# A nanobody against a transport-associated OB type 2 domain

The site on this target mixes exposed hydrophobic side chains with hydroxyl, amide and charged groups, spread over strands and loops. A binder has to cover the greasy parts without stranding polar groups that water would otherwise satisfy. The target is a transport-associated OB type 2 domain-containing protein from a marine sediment metagenome, and the binder is a 113-residue nanobody. All structures and binding effects here are computational predictions, not measurements.

Target sequence: MNFLDAVVTDRMTLKGGMFELNITDRIKKIIKDNNLIGKEIVSGIRPEDLEDSNFVQNIPANSTITANVEVTEPMGSEIYVYVDIEGILVTARVNPRSKFRSGEKVILYVDINKIHLFDKKTEEAYI

Starting nanobody: QVQLQESGGGLVQPGGSLRLSCAASGTISSNNEMGWYRQAPGKERELVASIIGNNRLVYAESVEGRFTISRDNVKNTLYLQMNSLKPEDTAMYYCRDKFSDSWGQGTQVTVSS

Modelled complex:
């Protein structure tokens, strides 16, 4: 699982340095119940829940992250891509037809329905 | 480095229309995400619409069906057509290039009777 630091905005989105992600109503309720608005949290995103945006037909608002491709690793039916997101190394398992190349900036799609939320200090999972 | 300059803002009545333009100087990758953001007084900046590459359109729910984003690669210009404007659309509107994390200076849109 990849871990990205974020702040919960007044609109109840998850904002990093250069990215902003929408969340489900269930996560919004957790944020309200725990008074997390304005607080730092850790977002968890699995490699299989990241995709090359070129292979996603209907991209929701606030569901993309800009990344710098470090390494691509073809694994037969899948491609593992190691990308830099704001200085954090992130692993994505993308479509085998993806044409990501080392040194390239790319747009990753995040499946916002699959985001995990963790407390920054205790590392306790909220969901 | 990409430089962005917005234009086309102004004062308009509810139900009116405006077309915003964002002229880009410098090279913009065809795979980039470019977008329009807005900031109302006392609120955080929020996404309005974006385009990924040339034809992957993304809209905030509050503007879907009323606003149209488009891109002219020959003129290197991003557009936002805003129809059926409402008082809650009043904000400073900014153009953004996500790869370079570049922002324009903004153009004010005011919707008031």
């Amino acid at each position: 699982m990849n871990f990205l630091d974020a702040v919960v905005t007044d609109r109840m989105t998850l904002k990093g340095g250069m990215f902003e992600l929408n969340i489900t109503d269930r996560i919004k309720k957790i944020i309200k119940d725990n008074n997390l608005i304005g607080k730092e949290i850790v977002s968890g995103i699995r490699p299989e829940d990241l995709e090359d945006s070129n292979f996603v037909q209907n991209i929701p608002a606030n569901s993309t992250i800009t990344a710098n491709v470090e390494v691509t690793e073809p694994m037969g039916s899948e491609i593992y891509v190691y990308v830099d997101i704001e200085g954090i190394l992130v692993t994505a398992r993308v479509n085998p037809r993806s044409k990501f190349r080392s040194g390239e900036k790319v747009i990753l799609y995040v499946d916002i329905n699959k985001i995990h939320l963790f407390d920054k200090k205790t590392e306790e999972a909220y969901i | 480095q990409v430089q962005l300059q917005e234009s086309g803002g102004g004062l308009v009545q509810p139900g009116g229309s405006l077309r915003l333009s964002c002229a880009a100087s410098g090279t913009i990758s065809s795979n980039n995400e470019m977008g329009w953001y807005r900031q109302a007084p006392g609120k955080e900046r929020e996404l309005v619409a974006s385009i990924i590459g040339n034809n992957r359109l993304v809209y905030a729910e509050s503007v879907e069906g009323r606003f149209t984003i488009s891109r002219d690669n020959v003129k290197n210009t991003l557009y936002l057509q805003m129809n059926s404007l409402k008082p809650e659309d009043t904000a400073m509107y900014y153009c953004r290039d996500k790869f370079s994390d570049s922002w324009g200076q903004g153009t004010q849109v005011t919707v008031s009777s």

Numbering runs sequentially along each chain and follows no antibody scheme. Substitutions are always in the binder, and each mutant is built on the running best, initially the starting nanobody.

## CDR2 and CDR3 across the site

The first mutant combines Arg56Tyr and Arg96Leu. Binder Arg56 hydrogen-bonds to the backbone of target Ser53 and Val56, and binder Arg96 to that of target Met18. The pair greatly loosens the predicted grip on the target. No reliable binding arrangement emerges. Losing two flexible donors to the target backbone may be responsible, though their effects cannot be separated.

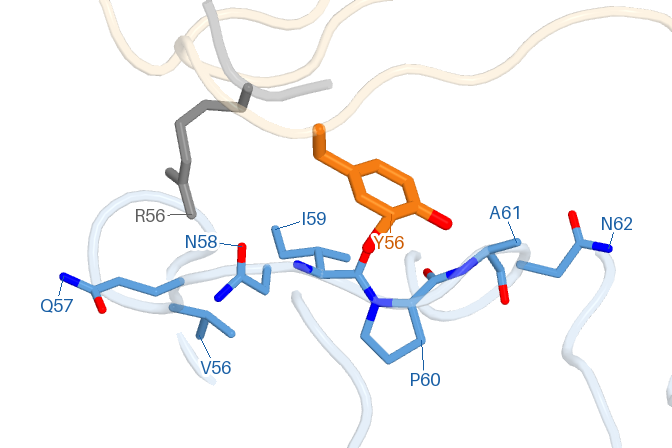
Arg56Tyr beside the target loop from Val56 to Asn62, with the old side chain gray, the new one orange and target residues blue. Only one of the repeated predictions is pictured each time, with dashes for its possible hydrogen bonds; the description keeps to bonds found in a majority of the models.

Next come Gly53Asn and Phe99Ile. Gly53 has no steady contact, while Phe99 lies against target Thr66, Lys105, Val106 and Ile107 and forms a backbone hydrogen bond to Lys105. Predicted affinity goes up, and this mutant becomes the running best. Asn53 hydrogen-bonds to target Ser53 and Asn54, and Ile99 keeps all the old partners except Thr66. An amide plausibly suits the polar loop, and a branched hydrocarbon the strand, but the credit is shared.

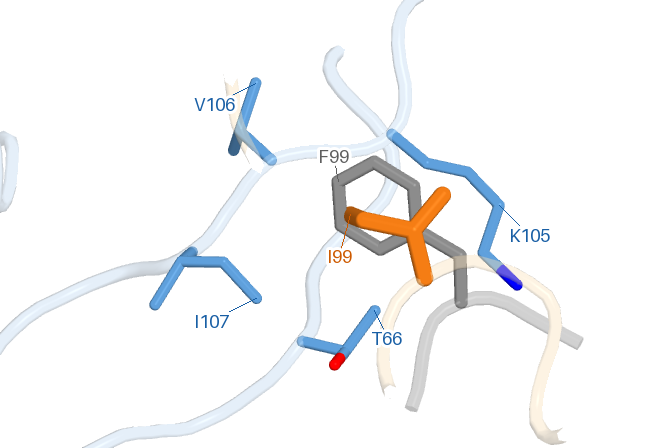
Phe99Ile with target Thr66, Lys105, Val106 and Ile107.

Tyr59Phe is paired with Ile99Val. Tyr59 only grazes target Ala61, whereas Ile99 rests on target Lys105, Val106 and Ile107. It would seem that the pair leaves predicted affinity lower, so neither is kept. Phe59 remains peripheral. Val99 loses the contact with Val106 and the backbone bond to Lys105, suggesting that it is one carbon too short to sit well.

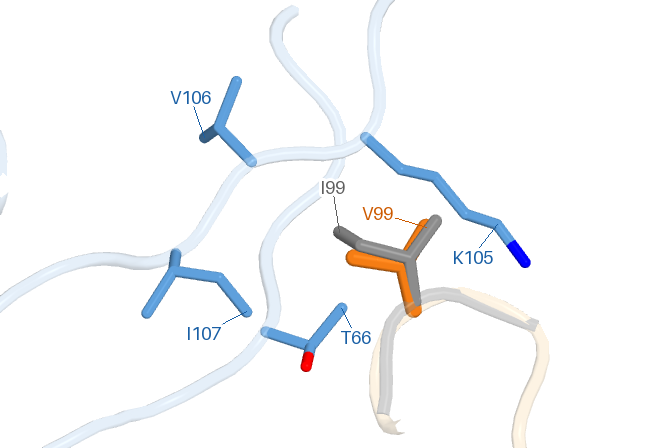
Ile99Val with target Thr66 and Lys105 to Ile107.

Another mutant carries Met34Ile and Arg56Lys. Met34 makes no lasting target contact. Arg56 now bonds to the backbone of target Asn54 and Val56 and leans on target Gln57 and Ile59. Compared with the running best, this binder shows a predicted gain in affinity, and both substitutions carry forward. Lys56 keeps the bond to Asn54 and lies along Asn54, Val56 and Ile59, while binder Asn31 gains a hydrogen bond to Asn54. The slimmer cation may fit this loop better, though Ile34, still without a steady contact, could act indirectly.

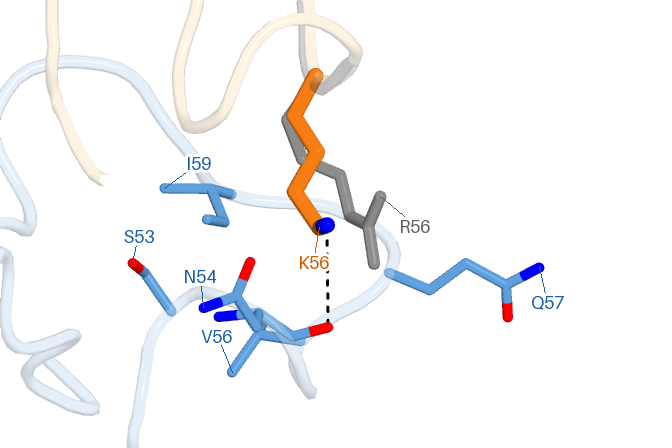
Arg56Lys with target Ser53, Asn54, Val56, Gln57 and Ile59.

## The target strands around Thr64 and Ile107

The binder is next altered by Lys98Leu and Ile99Leu. Lys98 hydrogen-bonds to target Thr64, including its backbone, and touches target Ile107, beside Ile99 on the same strand. The modelled grip is loosened sharply. Leu98 makes only glancing contacts, and Leu99 trades Val106 and Ile107 for target Thr66. Binder Glu33 also leaves Ile107, and binder Leu47 leaves target Asn62, so the two leucines may disturb how the whole face sits.

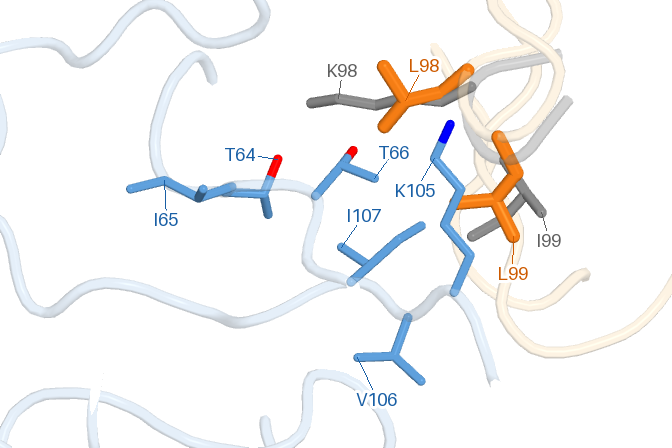
Lys98Leu and Ile99Leu with target Thr64 to Thr66 and Lys105 to Ile107.

Lys56Ile and Ile99Phe replace the lysine bonded to target Asn54 and the isoleucine covering target Lys105 to Ile107. Computed affinity goes down. Phe99 regains target Thr66, but Ile56 only packs against target Ser53 and Ile59, having no side-chain donor. Binder Asn31 loses its bond to Asn54, and binder Glu44 its salt bridge to target Lys15. The extra packing apparently fails to repay these polar losses.

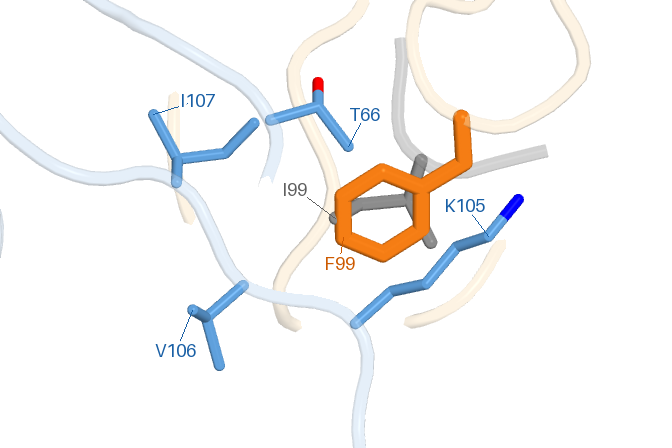
Ile99Phe against target Thr66, Lys105, Val106 and Ile107.

Lys56Ser and Ile99Asp change the same two residues, with their contacts to the target's Asn54 loop and Ile107 strand. They appear to leave predicted affinity far lower. The model finds no dependable placement for the binder. Serine may be too short to span the loop, and aspartate probably puts charge against hydrophobic surface, despite the nearby target Lys105.

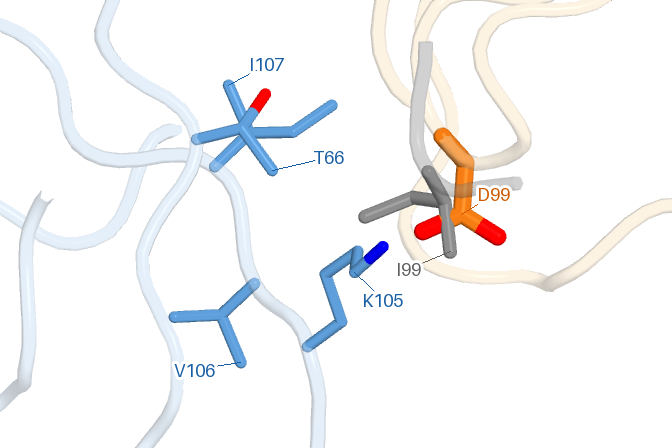
Ile99Asp with target Thr66 and Lys105 to Ile107.

Lys98Arg and Ile99Lys alter the binder's donor to target Thr64 and its cover over target Val106 and Ile107. Against the running best, this mutant shows a large predicted loss of affinity. Arg98 bonds to both Thr64 and target Thr66, and Lys99 to the backbone of target Lys105, yet both come off Ile107, as does binder Glu33. Added hydrogen bonds seem a poor exchange for hydrophobic cover, and a lysine beside Lys105 may add repulsion.

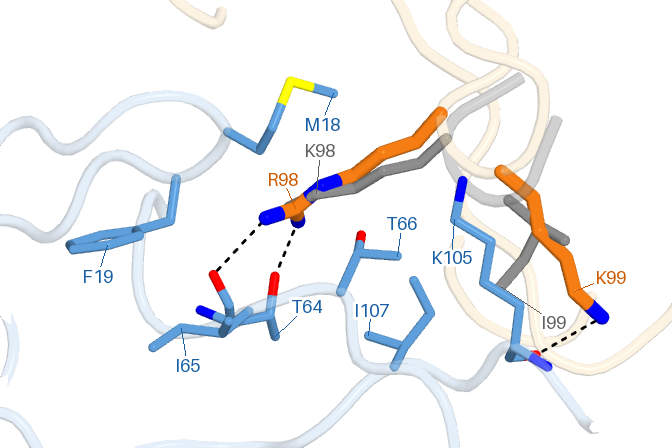
Lys98Arg and Ile99Lys with target Met18, Thr64, Thr66, Lys105 and Ile107.

Tyr59Arg and Ile99Leu replace the tyrosine brushing target Ala61 and the isoleucine on target Lys105 to Ile107. The predicted hold on the target weakens. Arg59 stays marginal and Leu99 retains all of isoleucine's partners, although binder Asn53 no longer packs against target Asn54. These contacts do little to explain the loss.

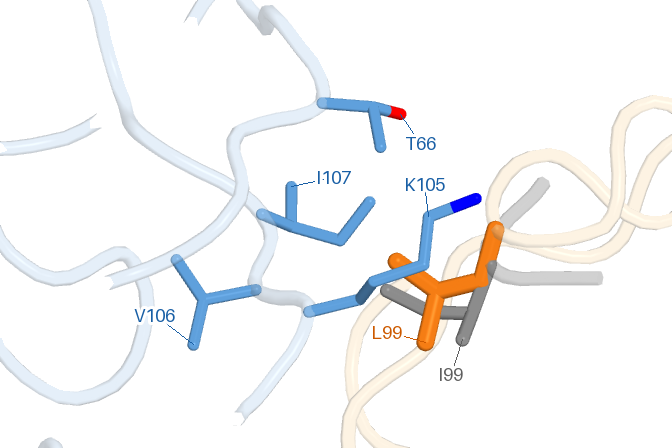
Ile99Leu with target Thr66, Lys105, Val106 and Ile107.

## CDR1 and CDR2 beside the target loops and strands

Ile52Tyr comes with Ile99Gln. Binder Ile52 touches target Ile59, and Ile99 covers the target strand from Lys105 to Ile107. Predicted affinity drops steeply. No convincing complex forms. Tyrosine may crowd the space beside Ile59, while glutamine offers a polar tip to largely nonpolar partners.

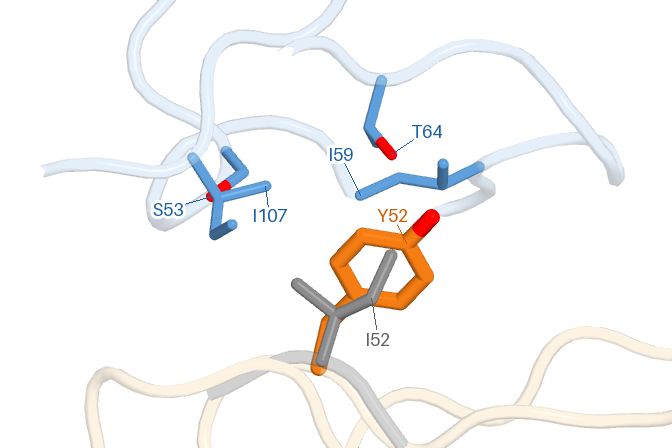
Ile52Tyr, laid onto the earlier design's pose, with target Ser53, Ile59, Thr64 and Ile107.

The following mutant has Asn32Ser and Lys98Leu. Asn32 skims target Ile107, and Lys98 touches it while bonding to target Thr64. It would seem that these leave modelled affinity much lower. Ser32 remains marginal, and Leu98 touches Ile107 without bonding to Thr64. Binder Glu33 again leaves Ile107, and binder Leu47 leaves target Asn62. This repeated pattern points toward Leu98, though it is never tested alone.

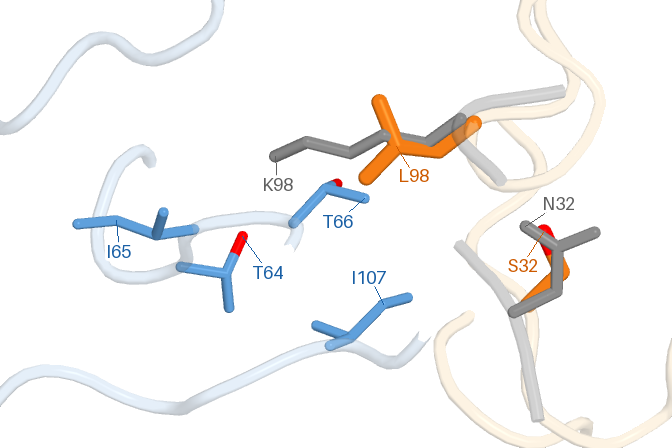
Lys98Leu and Asn32Ser with target Thr64, Ile65, Thr66 and Ile107.

Asn32Asp joins Lys56Ile and Ile99Phe. The old residues respectively brush target Ile107, bond to target Asn54 and cover target Lys105 to Ile107. Relative to the running best, the mutant shows a predicted loss of affinity. Asp32 stays peripheral, Ile56 touches only target Ile59, and Phe99 again reaches target Thr66. Binder Asn31 and Glu44 lose the same polar partners as before, so the aspartate seems to offer no rescue.

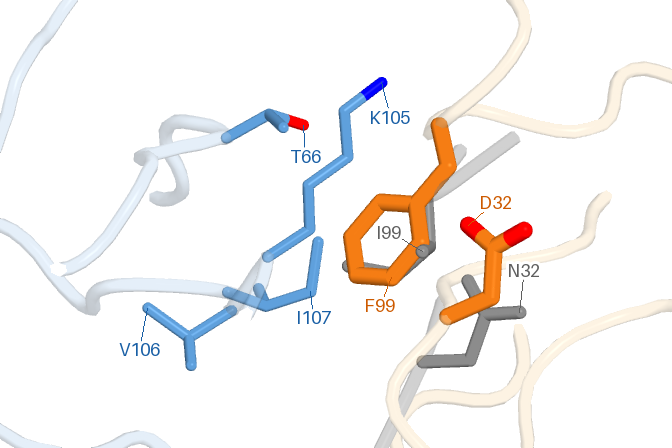
Ile99Phe and Asn32Asp with target Thr66 and Lys105 to Ile107.

Asn32Arg and Asn53Gly replace the asparagine grazing target Ile107 and the one bonded to target Ser53 and Asn54. The computed grip becomes much looser. Arg32 hardly meets Ile107, and Gly53 has no steady partner. Losing the amide's hydrogen bonds is the likeliest cause, although the arginine may contribute.

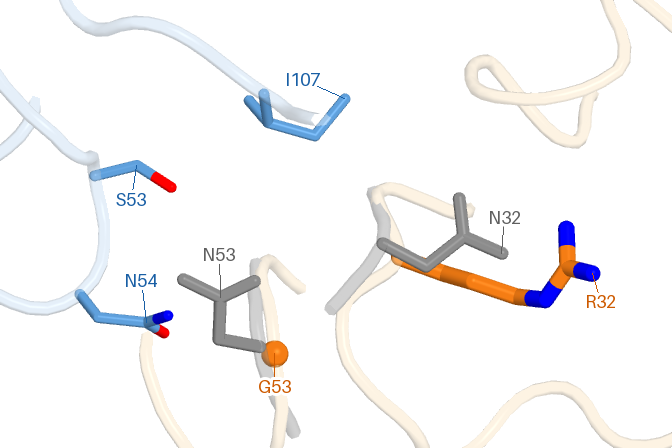
Asn53Gly and Asn32Arg with target Ser53, Asn54 and Ile107.

Asn53Lys is combined with Tyr59Ile. Asn53 bonds to target Ser53 and Asn54, while Tyr59 sits at the edge of target Ala61. Expected affinity falls a long way. The binder has no well-defined position on the target. Lysine may overshoot partners that a short amide reaches, though the change at position 59 could also matter.

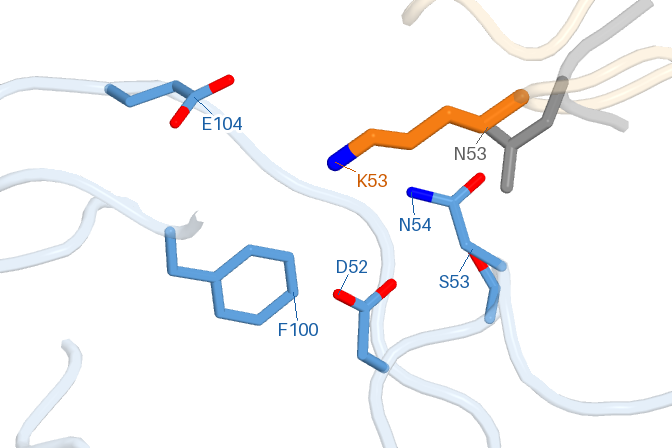
Asn53Lys with target Asp52, Ser53, Asn54, Phe100 and Glu104.

## Contacts with target Ala61 and Met18

Asn32Trp, Val58Phe and Arg96Tyr arrive together. Val58 rests on target Ala61, while Asn32 and Arg96 only brush target Ile107 and Met18, respectively. The trio appears to leave predicted affinity far lower. No trustworthy binding geometry results. Three aromatic rings may be more than this face can accommodate, but no single one can be blamed.

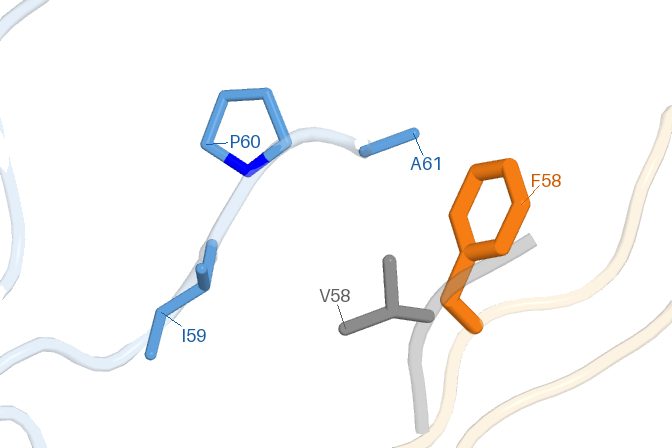
Val58Phe with target Ile59, Pro60 and Ala61.

Val58Ala, Lys98Ala and Asp101Asn are also tested as a set. Val58 touches target Ala61, Lys98 bonds to target Thr64 and touches target Ile107, and Asp101 lies against target Met18. Compared with the running best, this binder shows a gain in predicted affinity and takes its place. Ala58 and Asn101 keep their partners, while Ala98 only grazes target Thr66 and Ile107. Smaller side chains and less charge to bury may let the surfaces settle together. The lysine's hydrogen bonds are dispensable in this combination, so their absence alone may not explain the leucine results.

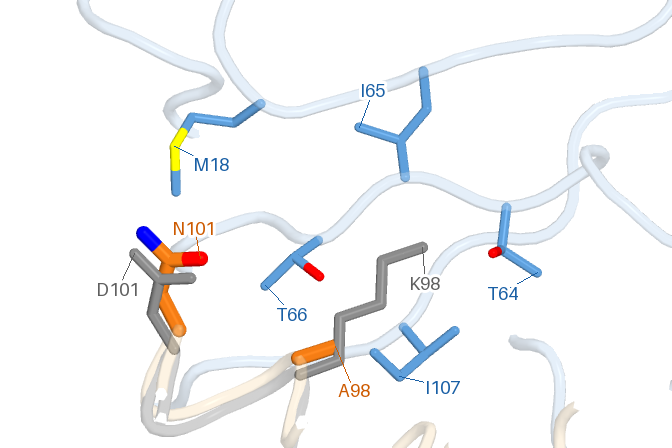
Lys98Ala and Asp101Asn with target Met18, Thr64, Ile65, Thr66 and Ile107.

## The assembled interface

That last mutant is the best overall, with a confidently modelled interface and far better predicted binding than the start. It carries Met34Ile, Gly53Asn, Arg56Lys, Val58Ala, Lys98Ala, Phe99Ile and Asp101Asn.

Final nanobody: QVQLQESGGGLVQPGGSLRLSCAASGTISSNNEIGWYRQAPGKERELVASIINNNKLAYAESVEGRFTISRDNVKNTLYLQMNSLKPEDTAMYYCRDAISNSWGQGTQVTVSS

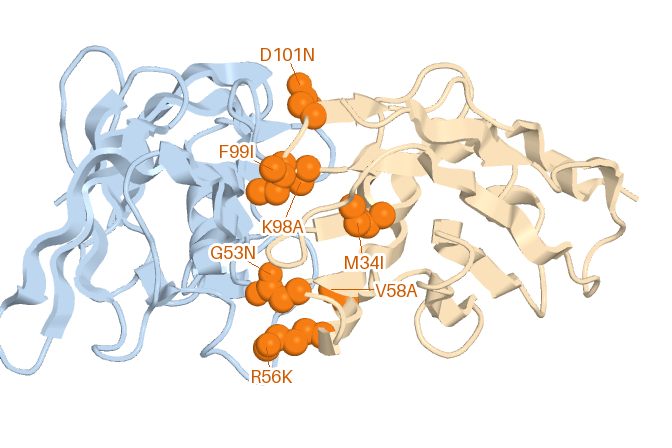
The final complex, with the target pale blue, the binder pale orange and side chains that differ from the start as orange spheres.

## What this target wants

Every mutant changes several residues, so preferences at single positions are inferences. The predictions favor isoleucine at binder position 99 to cover target Lys105, Val106 and Ile107. Against the target loop from Ser53 to Ile59, they favor a short amide at position 53 and a lysine at 56, supported by binder Asn31 and Ile52. Alanine at 58 and 98 and a neutral amide at 101, beside target Met18, are favored as a set.

The remaining contacts come from binder residues that are never varied. Glu33 bonds to target Thr64, and Leu47 rests on target Ala61 and Asn62. Glu44 and Glu46 form salt bridges with target Lys15 and Arg11, respectively, and Arg45 adds a backbone bond to Arg11.

The predictions disfavor mutants with polar or charged residues at 99, leucine or arginine at 98, glycine or lysine at 53, or new aromatic bulk at 52, 56 and 58. They favor modestly sized side chains that keep the target's hydrophobic strand covered and its polar loop hydrogen-bonded.